Q: A tyrosine on one strand of a bacterial CENP-V/GFA domain-containing protein offers a binder both a ring to lean on and a hydroxyl to hydrogen-bond with. What suits the surface around it?

The target is: MPSLLTLQGSCLCGAIGFEAKGAFTGFYLCHCQHCQKDTGSAHGANVFLEGATIEWLKGVAALTTYTLPGTRHSKSFCQHCGSALPTLNGSDLRVPAGCLDKAPPLTPSAHLFTASMAQWEPALGDIPRFKALP

The starting nanobody, numbered sequentially along its chain, is: EVQLVESGGGVVQPGGSLRLSCAASGFTMSEKAMYWYRQAAGIERELIASIDMFGLKKYADSVKGRFTISRDNSENTMYLQMNSLRAEDTGLYYCVKPGPPTEEYPEPSFVWGQGTLVTVSS

Structure prediction before any mutation:
């Protein structure tokens, strides 16, 4: 059987907190241009649950969802700090990996849409690395 | 109402082929992870193939190279093409998906079809 997970998370400012439960179906890094614009970064990182529920432990009134007209692309976020939060559609839950308070025991399943990746992304392995500021 | 109906099972000789179908209603199959399980008599159900909402396919070692999972989104139907069948492939084959919680059981659960019987014998 697919793994059943319990995930906990919150927004950047702490106003919204949640607990999600569901059957894990994939952990994907999406490099498409919509995900780049959505995140302001190279890719979106999302954990997908099916048969899922979400309990908003606090602050759900600040939850805002936007769907790009004419597409299936949507994002949920805290109206105060803008940080990404899960989107539930029926019993299908998409959880941004960065909003989790504890790292799930998961590794990414695949990269998606690498043909559309940002031109600067492939060079990331060659740039300097610092443990903190230099 | 979510329903899964398997078909295409039957009796086949070793080395033969069968194609199983799982017709779905009550949801859009292309948006969901879907699974094939099989159960031989006296043995626990075995996950043999999966296809997720993005099309990533996985197979058990026992069927890898012989079985192919696919789906036709216009027909809302999943398939299992089974080639080079062996006696040990005999069993009841189920299609499965994660299902929504219910009022009686609010925890995550799974939806199973009724199964289709495959018999491989000479």

A: Every structure and binding effect here is a model's prediction, not an experimental result. The nanobody's CDR2 loop covers that tyrosine, target Y28. CDR1 meets target E50 and D92, while CDR3 lies across target K21 to A23 and reaches G51 and T53. Each round is judged against the incumbent, the best design so far.

Q: What does P101Q do in CDR3?

A: Computed binding goes down sharply. The proline rests against target G51 and T53, and with glutamine no reliable complex emerges. A long, polar side chain may suit this spot less than a compact one.

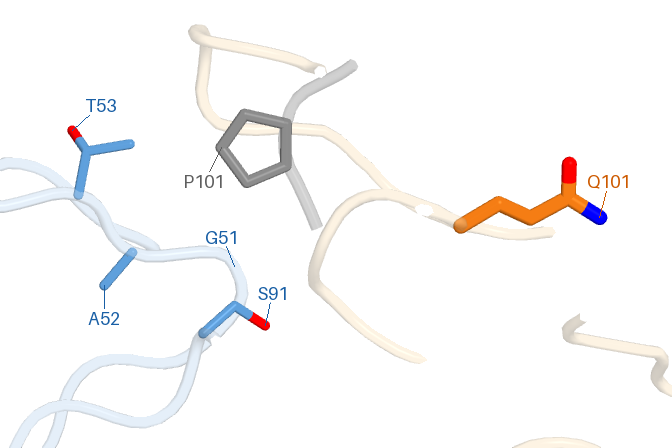
P101Q overlaid on the earlier pose near target G51 and T53, with the old side chain gray, the new one orange and target residues blue. In every panel, a dashed line is a polar contact in that particular model; the text counts only contacts that most of the models share.

Q: And K32F, in CDR1?

A: It is a far poorer predicted binder, with no dependable placement. Lysine lies against target E50 and forms a salt bridge with D92. Phenylalanine offers these acidic residues no counter-charge, which probably explains the loss.

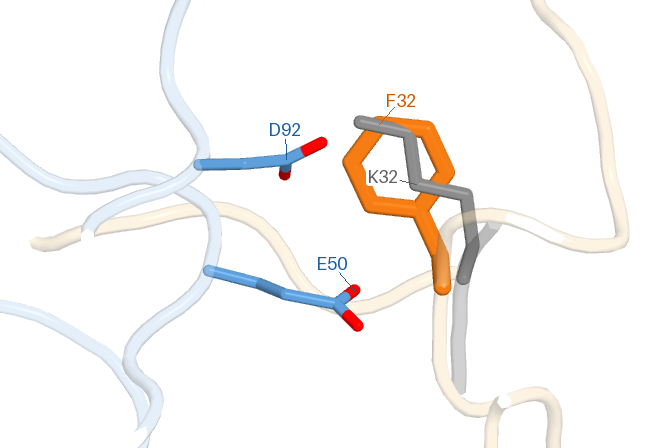
K32F overlaid on the earlier pose beside target E50 and D92.

Q: How about K32R/D52L/F110G, across the three loops?

A: This is expected to be a much weaker binder, and its position is uncertain. Arginine keeps the charge, but leucine cannot make binder D52's hydrogen bond to target Y28, and glycine removes the ring touching target M1, P2, L4 and A23. The effects cannot be separated.

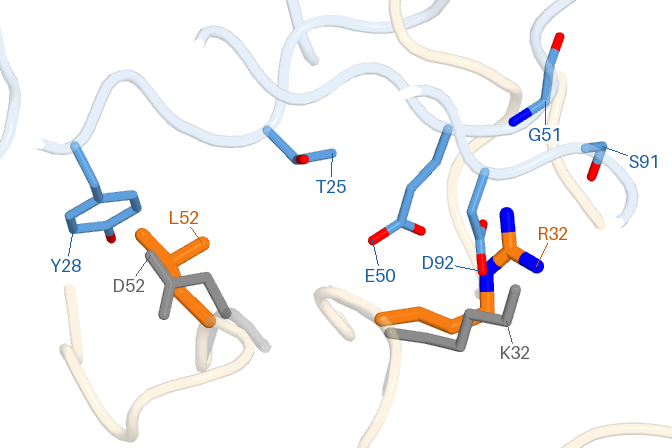
K32R and D52L overlaid on the earlier pose, with target Y28, E50 and D92.

Q: What happens with A33Y in CDR1?

A: Computed binding falls steeply. Alanine sits against target T25 while its backbone hydrogen-bonds to target E50. The variant has no settled pose, perhaps because a ring cannot fit where the backbone comes so close.

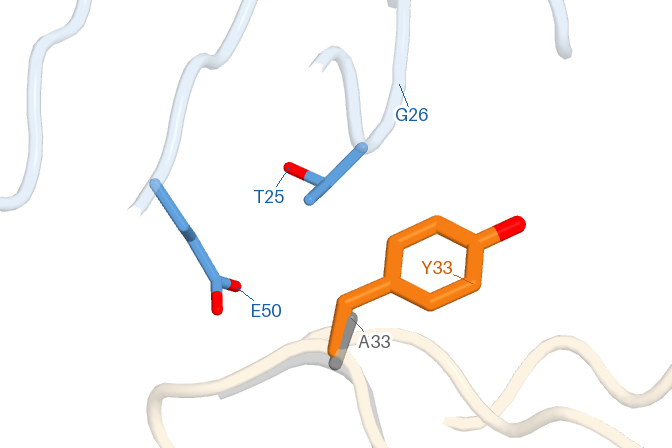
A33Y overlaid on the earlier pose near target T25 and E50.

Q: And F54H/P100G/P101L, in CDR2 and CDR3?

A: It is a far poorer predicted binder that cannot be placed reliably. Binder F54 contacts target Y28, F48 and L112, a hydrophobic patch that may disfavor the more polar histidine. Losing both prolines near target G51 could also loosen CDR3.

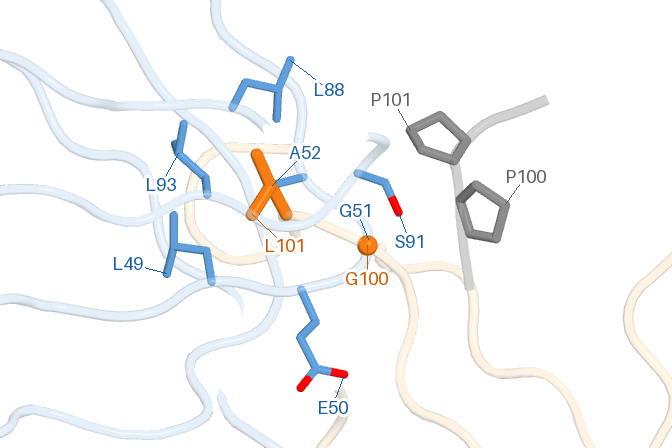
P101L and P100G overlaid on the earlier pose around target G51 and S91.

Q: What about M53Y in CDR2?

A: Computed binding goes down a long way, leaving no trustworthy pose. Flexible methionine can mold itself against target F48, whereas a broad, rigid tyrosine plausibly cannot.

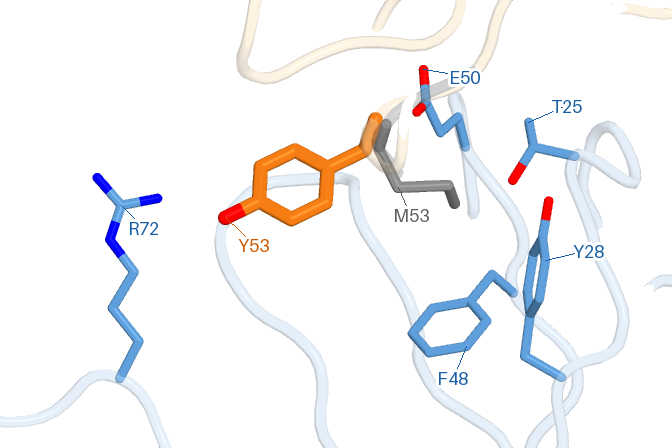
M53Y with target Y28, F48 and E50.

Q: What does P108G do in CDR3?

A: It gives a better predicted binder and becomes the incumbent. Proline's contacts with target K21 and G22 give way to a faint touch on G51. Elsewhere, binder E31 gains a salt bridge to target R72, and binder P101 leaves target G51. A freer backbone may let the nanobody settle differently.

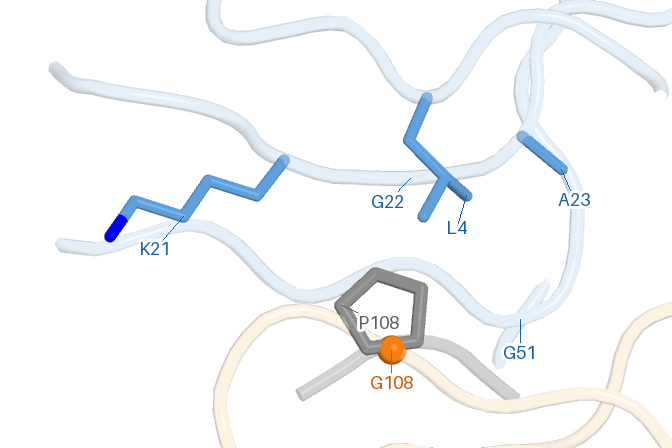
P108G with target K21, G22 and G51.

Q: And F54I, in CDR2 of that incumbent?

A: It is expected to be a weaker binder, with its placement in doubt. Isoleucine is still hydrophobic, so target Y28, F48 and L112 seem to favor the reach and flat face of phenylalanine.

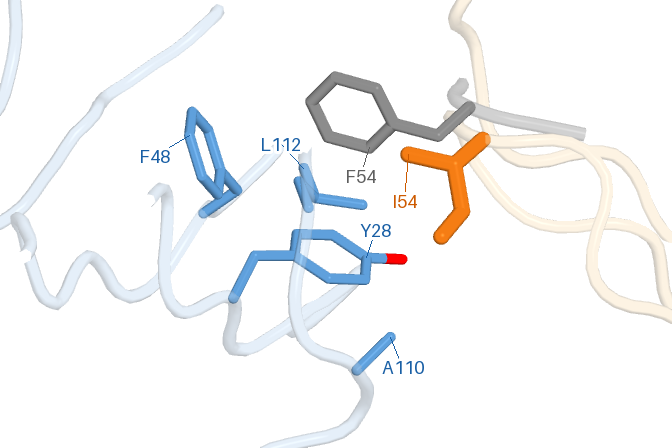
F54I among target Y28, F48 and L112.

Q: How does G99S in CDR3 fare?

A: Computed binding goes up, and the incumbent now carries G99S/P108G. Serine, like glycine, only grazes target G51, but neighboring binder P100 now rests on that residue. The benefit may come through loop shape.

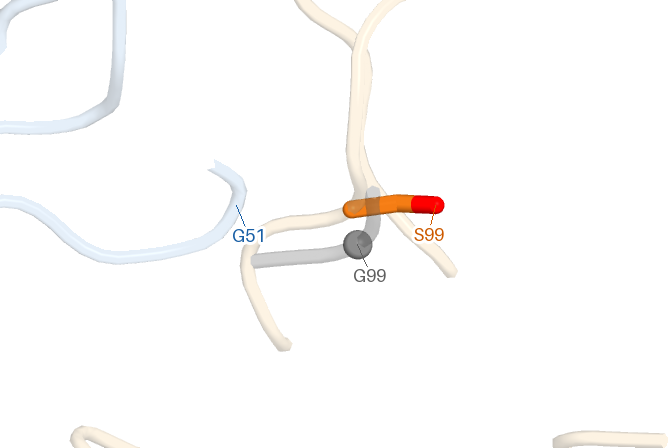
G99S beside target G51.

Q: What if G108P restores the proline?

A: The result is a far poorer predicted binder. Glycine merely brushes target L4, yet with proline there is no convincing complex. This version of the loop apparently needs backbone freedom here.

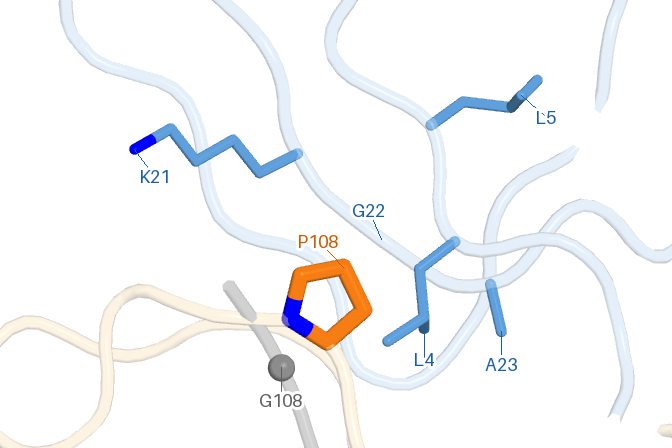
G108P overlaid on the earlier pose near target L4, K21 and G22.

Q: And P101V, in the same loop?

A: Computed binding goes down. Valine keeps the contact with target T53 and adds a backbone-to-backbone hydrogen bond with G51, but binder P100 loses its packing there. That loss may outweigh the new bond.

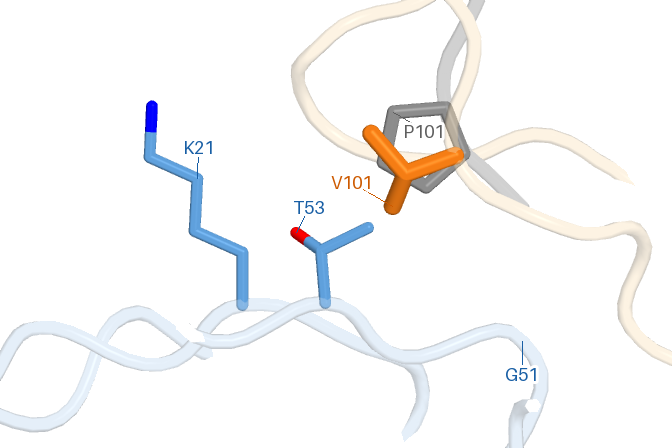
P101V with target K21, G51 and T53.

Q: What about Y35F in CDR1?

A: Computed binding is about unchanged, so the incumbent stays. Either ring lies against target P2, suggesting that the hydroxyl adds little.

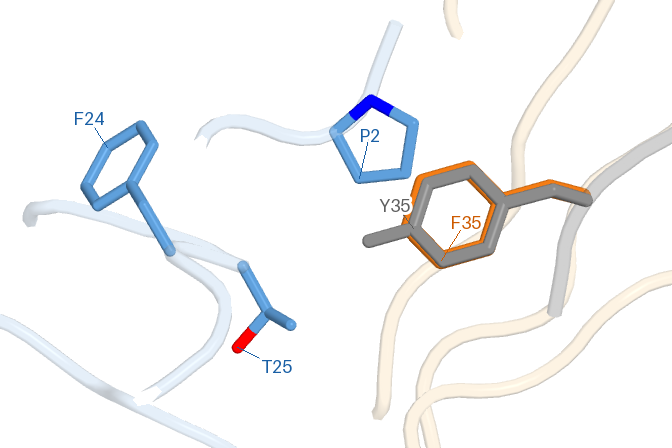
Y35F with target P2, F24 and T25.

Q: What comes of E31P/P98N/G108V, in CDR1 and CDR3?

A: It is expected to be a much weaker binder, without a reliable pose. E31P removes the charge that pairs with target R72, P98N puts a polar group where proline meets target A23 and E50, and G108V restricts the backbone. Any of these could contribute.

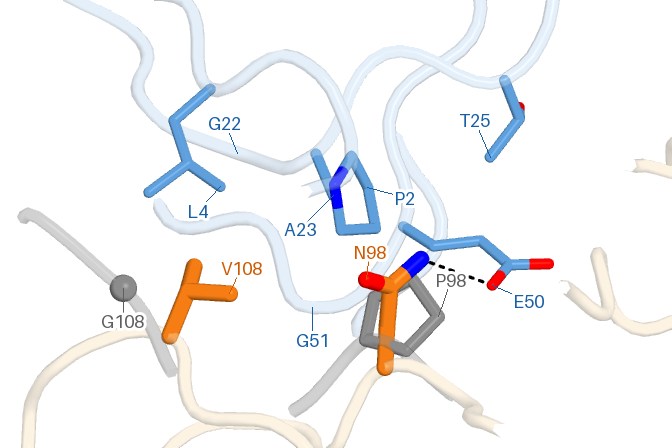
P98N and G108V with target L4, A23 and E50.

Q: And S99R/P101V/G108P, all in CDR3?

A: This is a better predicted binder and the new incumbent. Binder V101 now contacts target G51 and A52 as well as T53, and its backbone hydrogen-bonds to target S91. Binder P108 regains target K21 and G22, although binder P100 comes off target G51.

P101V and G108P each lower computed binding alone, so the substitutions appear to depend on one another. Arginine only skims target G51, as serine does, and the contacts leave its role unexplained.

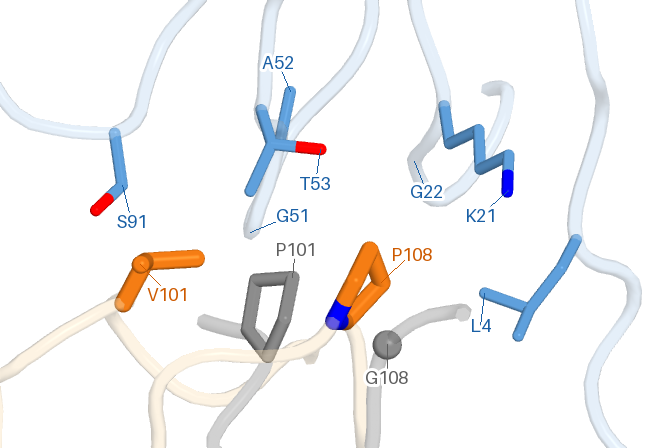
P101V and G108P near target K21, G51, T53 and S91, with the old binder overlaid on the new pose.

Q: From there, what does L56I/K58E/P108G do to CDR2 and CDR3?

A: Computed binding drops sharply. Isoleucine sits more firmly on target Y28 than leucine does, while glutamate loses lysine's slight touch on target S109. Glycine gives up target K21 and G22 for a glancing contact with L4. Since P108G helps in the starting design, either this loop now prefers proline or the CDR2 substitutions are costly, or both.

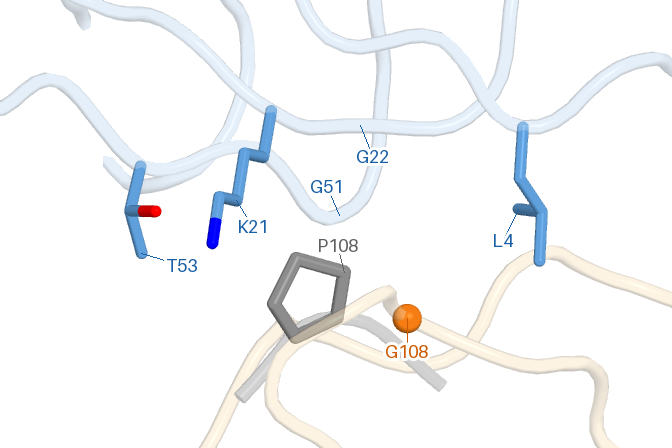
P108G with target L4, K21 and G22.

Q: How about A33S/P98V/V101A, in CDR1 and CDR3?

A: It is a comparable predicted binder, and the incumbent stands. Serine keeps alanine's contacts and adds a hydrogen bond to target E50, and valine matches proline against target A23 and E50. Binder A101 holds target G51 and S91 but loses A52 and T53. Packing also lapses between binder Y37, D52 and P108 and target P2, Y28 and K21, respectively. Gains and losses may cancel.

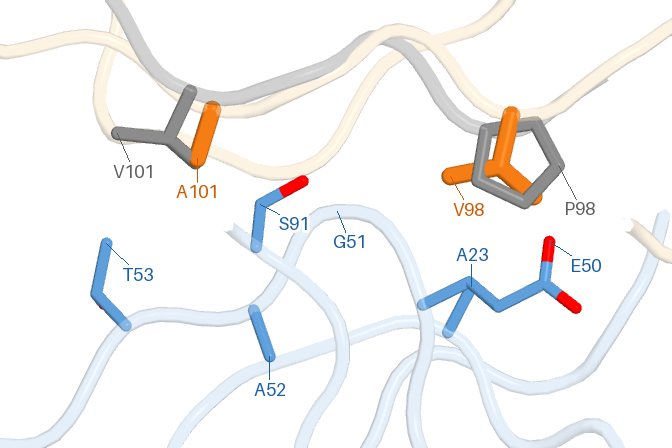
V101A and P98V with target A23, E50, G51 and S91.

Q: And A33N/P108Y/F110E, in the same loops?

A: It is expected to be a far weaker binder, and no clear pose emerges. Asparagine may crowd target T25, tyrosine adds bulk beside target K21 and G22, and glutamate brings a charge to the nonpolar target P2, L4 and A23. Their individual shares are unknown.

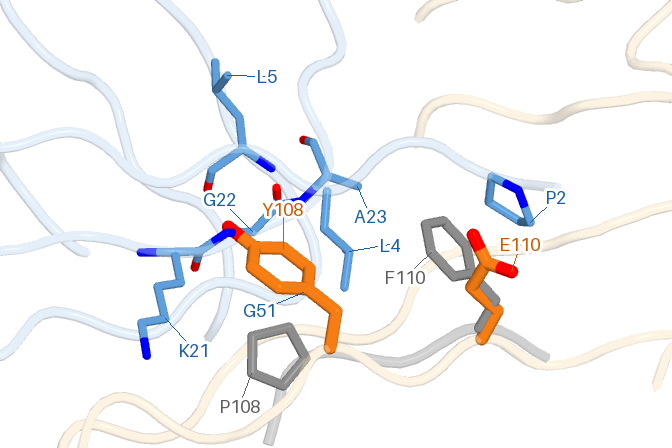
P108Y and F110E overlaid on the earlier pose near target P2, L4, K21 and A23.

Q: Which design comes out best overall?

A: The one from the S99R/P101V/G108P round, which differs from the start only by G99R/P101V. It is a far better predicted binder than the start, with a confidently modelled interface.

Its sequence is: EVQLVESGGGVVQPGGSLRLSCAASGFTMSEKAMYWYRQAAGIERELIASIDMFGLKKYADSVKGRFTISRDNSENTMYLQMNSLRAEDTGLYYCVKPRPVTEEYPEPSFVWGQGTLVTVSS

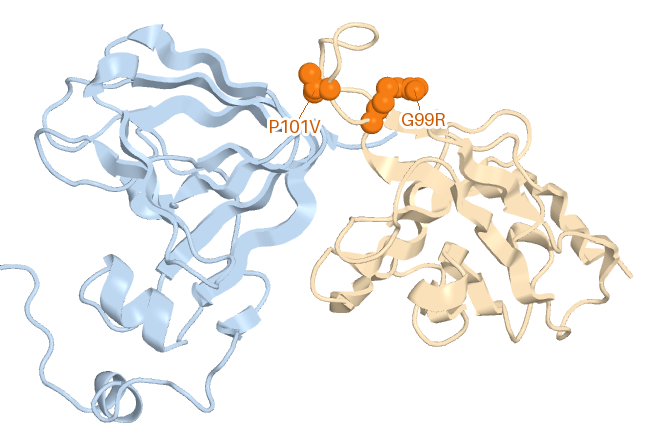
The whole final complex, with the target pale blue, the binder pale orange and the side chains that differ from the start as orange spheres.

Q: So what does this target want from a binder?

A: In CDR2, the predictions favor aromatic F54 and flexible M53 on the patch around target F48, with binder D52 hydrogen-bonding to target Y28. In CDR1, they favor E31 and K32 opposite target R72 and D92, and a small residue at 33. Binder Y37 and F110 cover the target's nonpolar N-terminal stretch, and either tyrosine or phenylalanine serves at binder 35.

In CDR3, they favor compact side chains at 98 and 101, with the loop chosen as a unit: G108 alongside P101, but P108 with R99 and V101 in the best design. They disfavor tyrosine at binder 33 or 53, glutamine at 101, and losing the charge at 32 or the phenylalanine at 54. Replacing binder F110 also looks risky, though that evidence comes only from combined substitutions.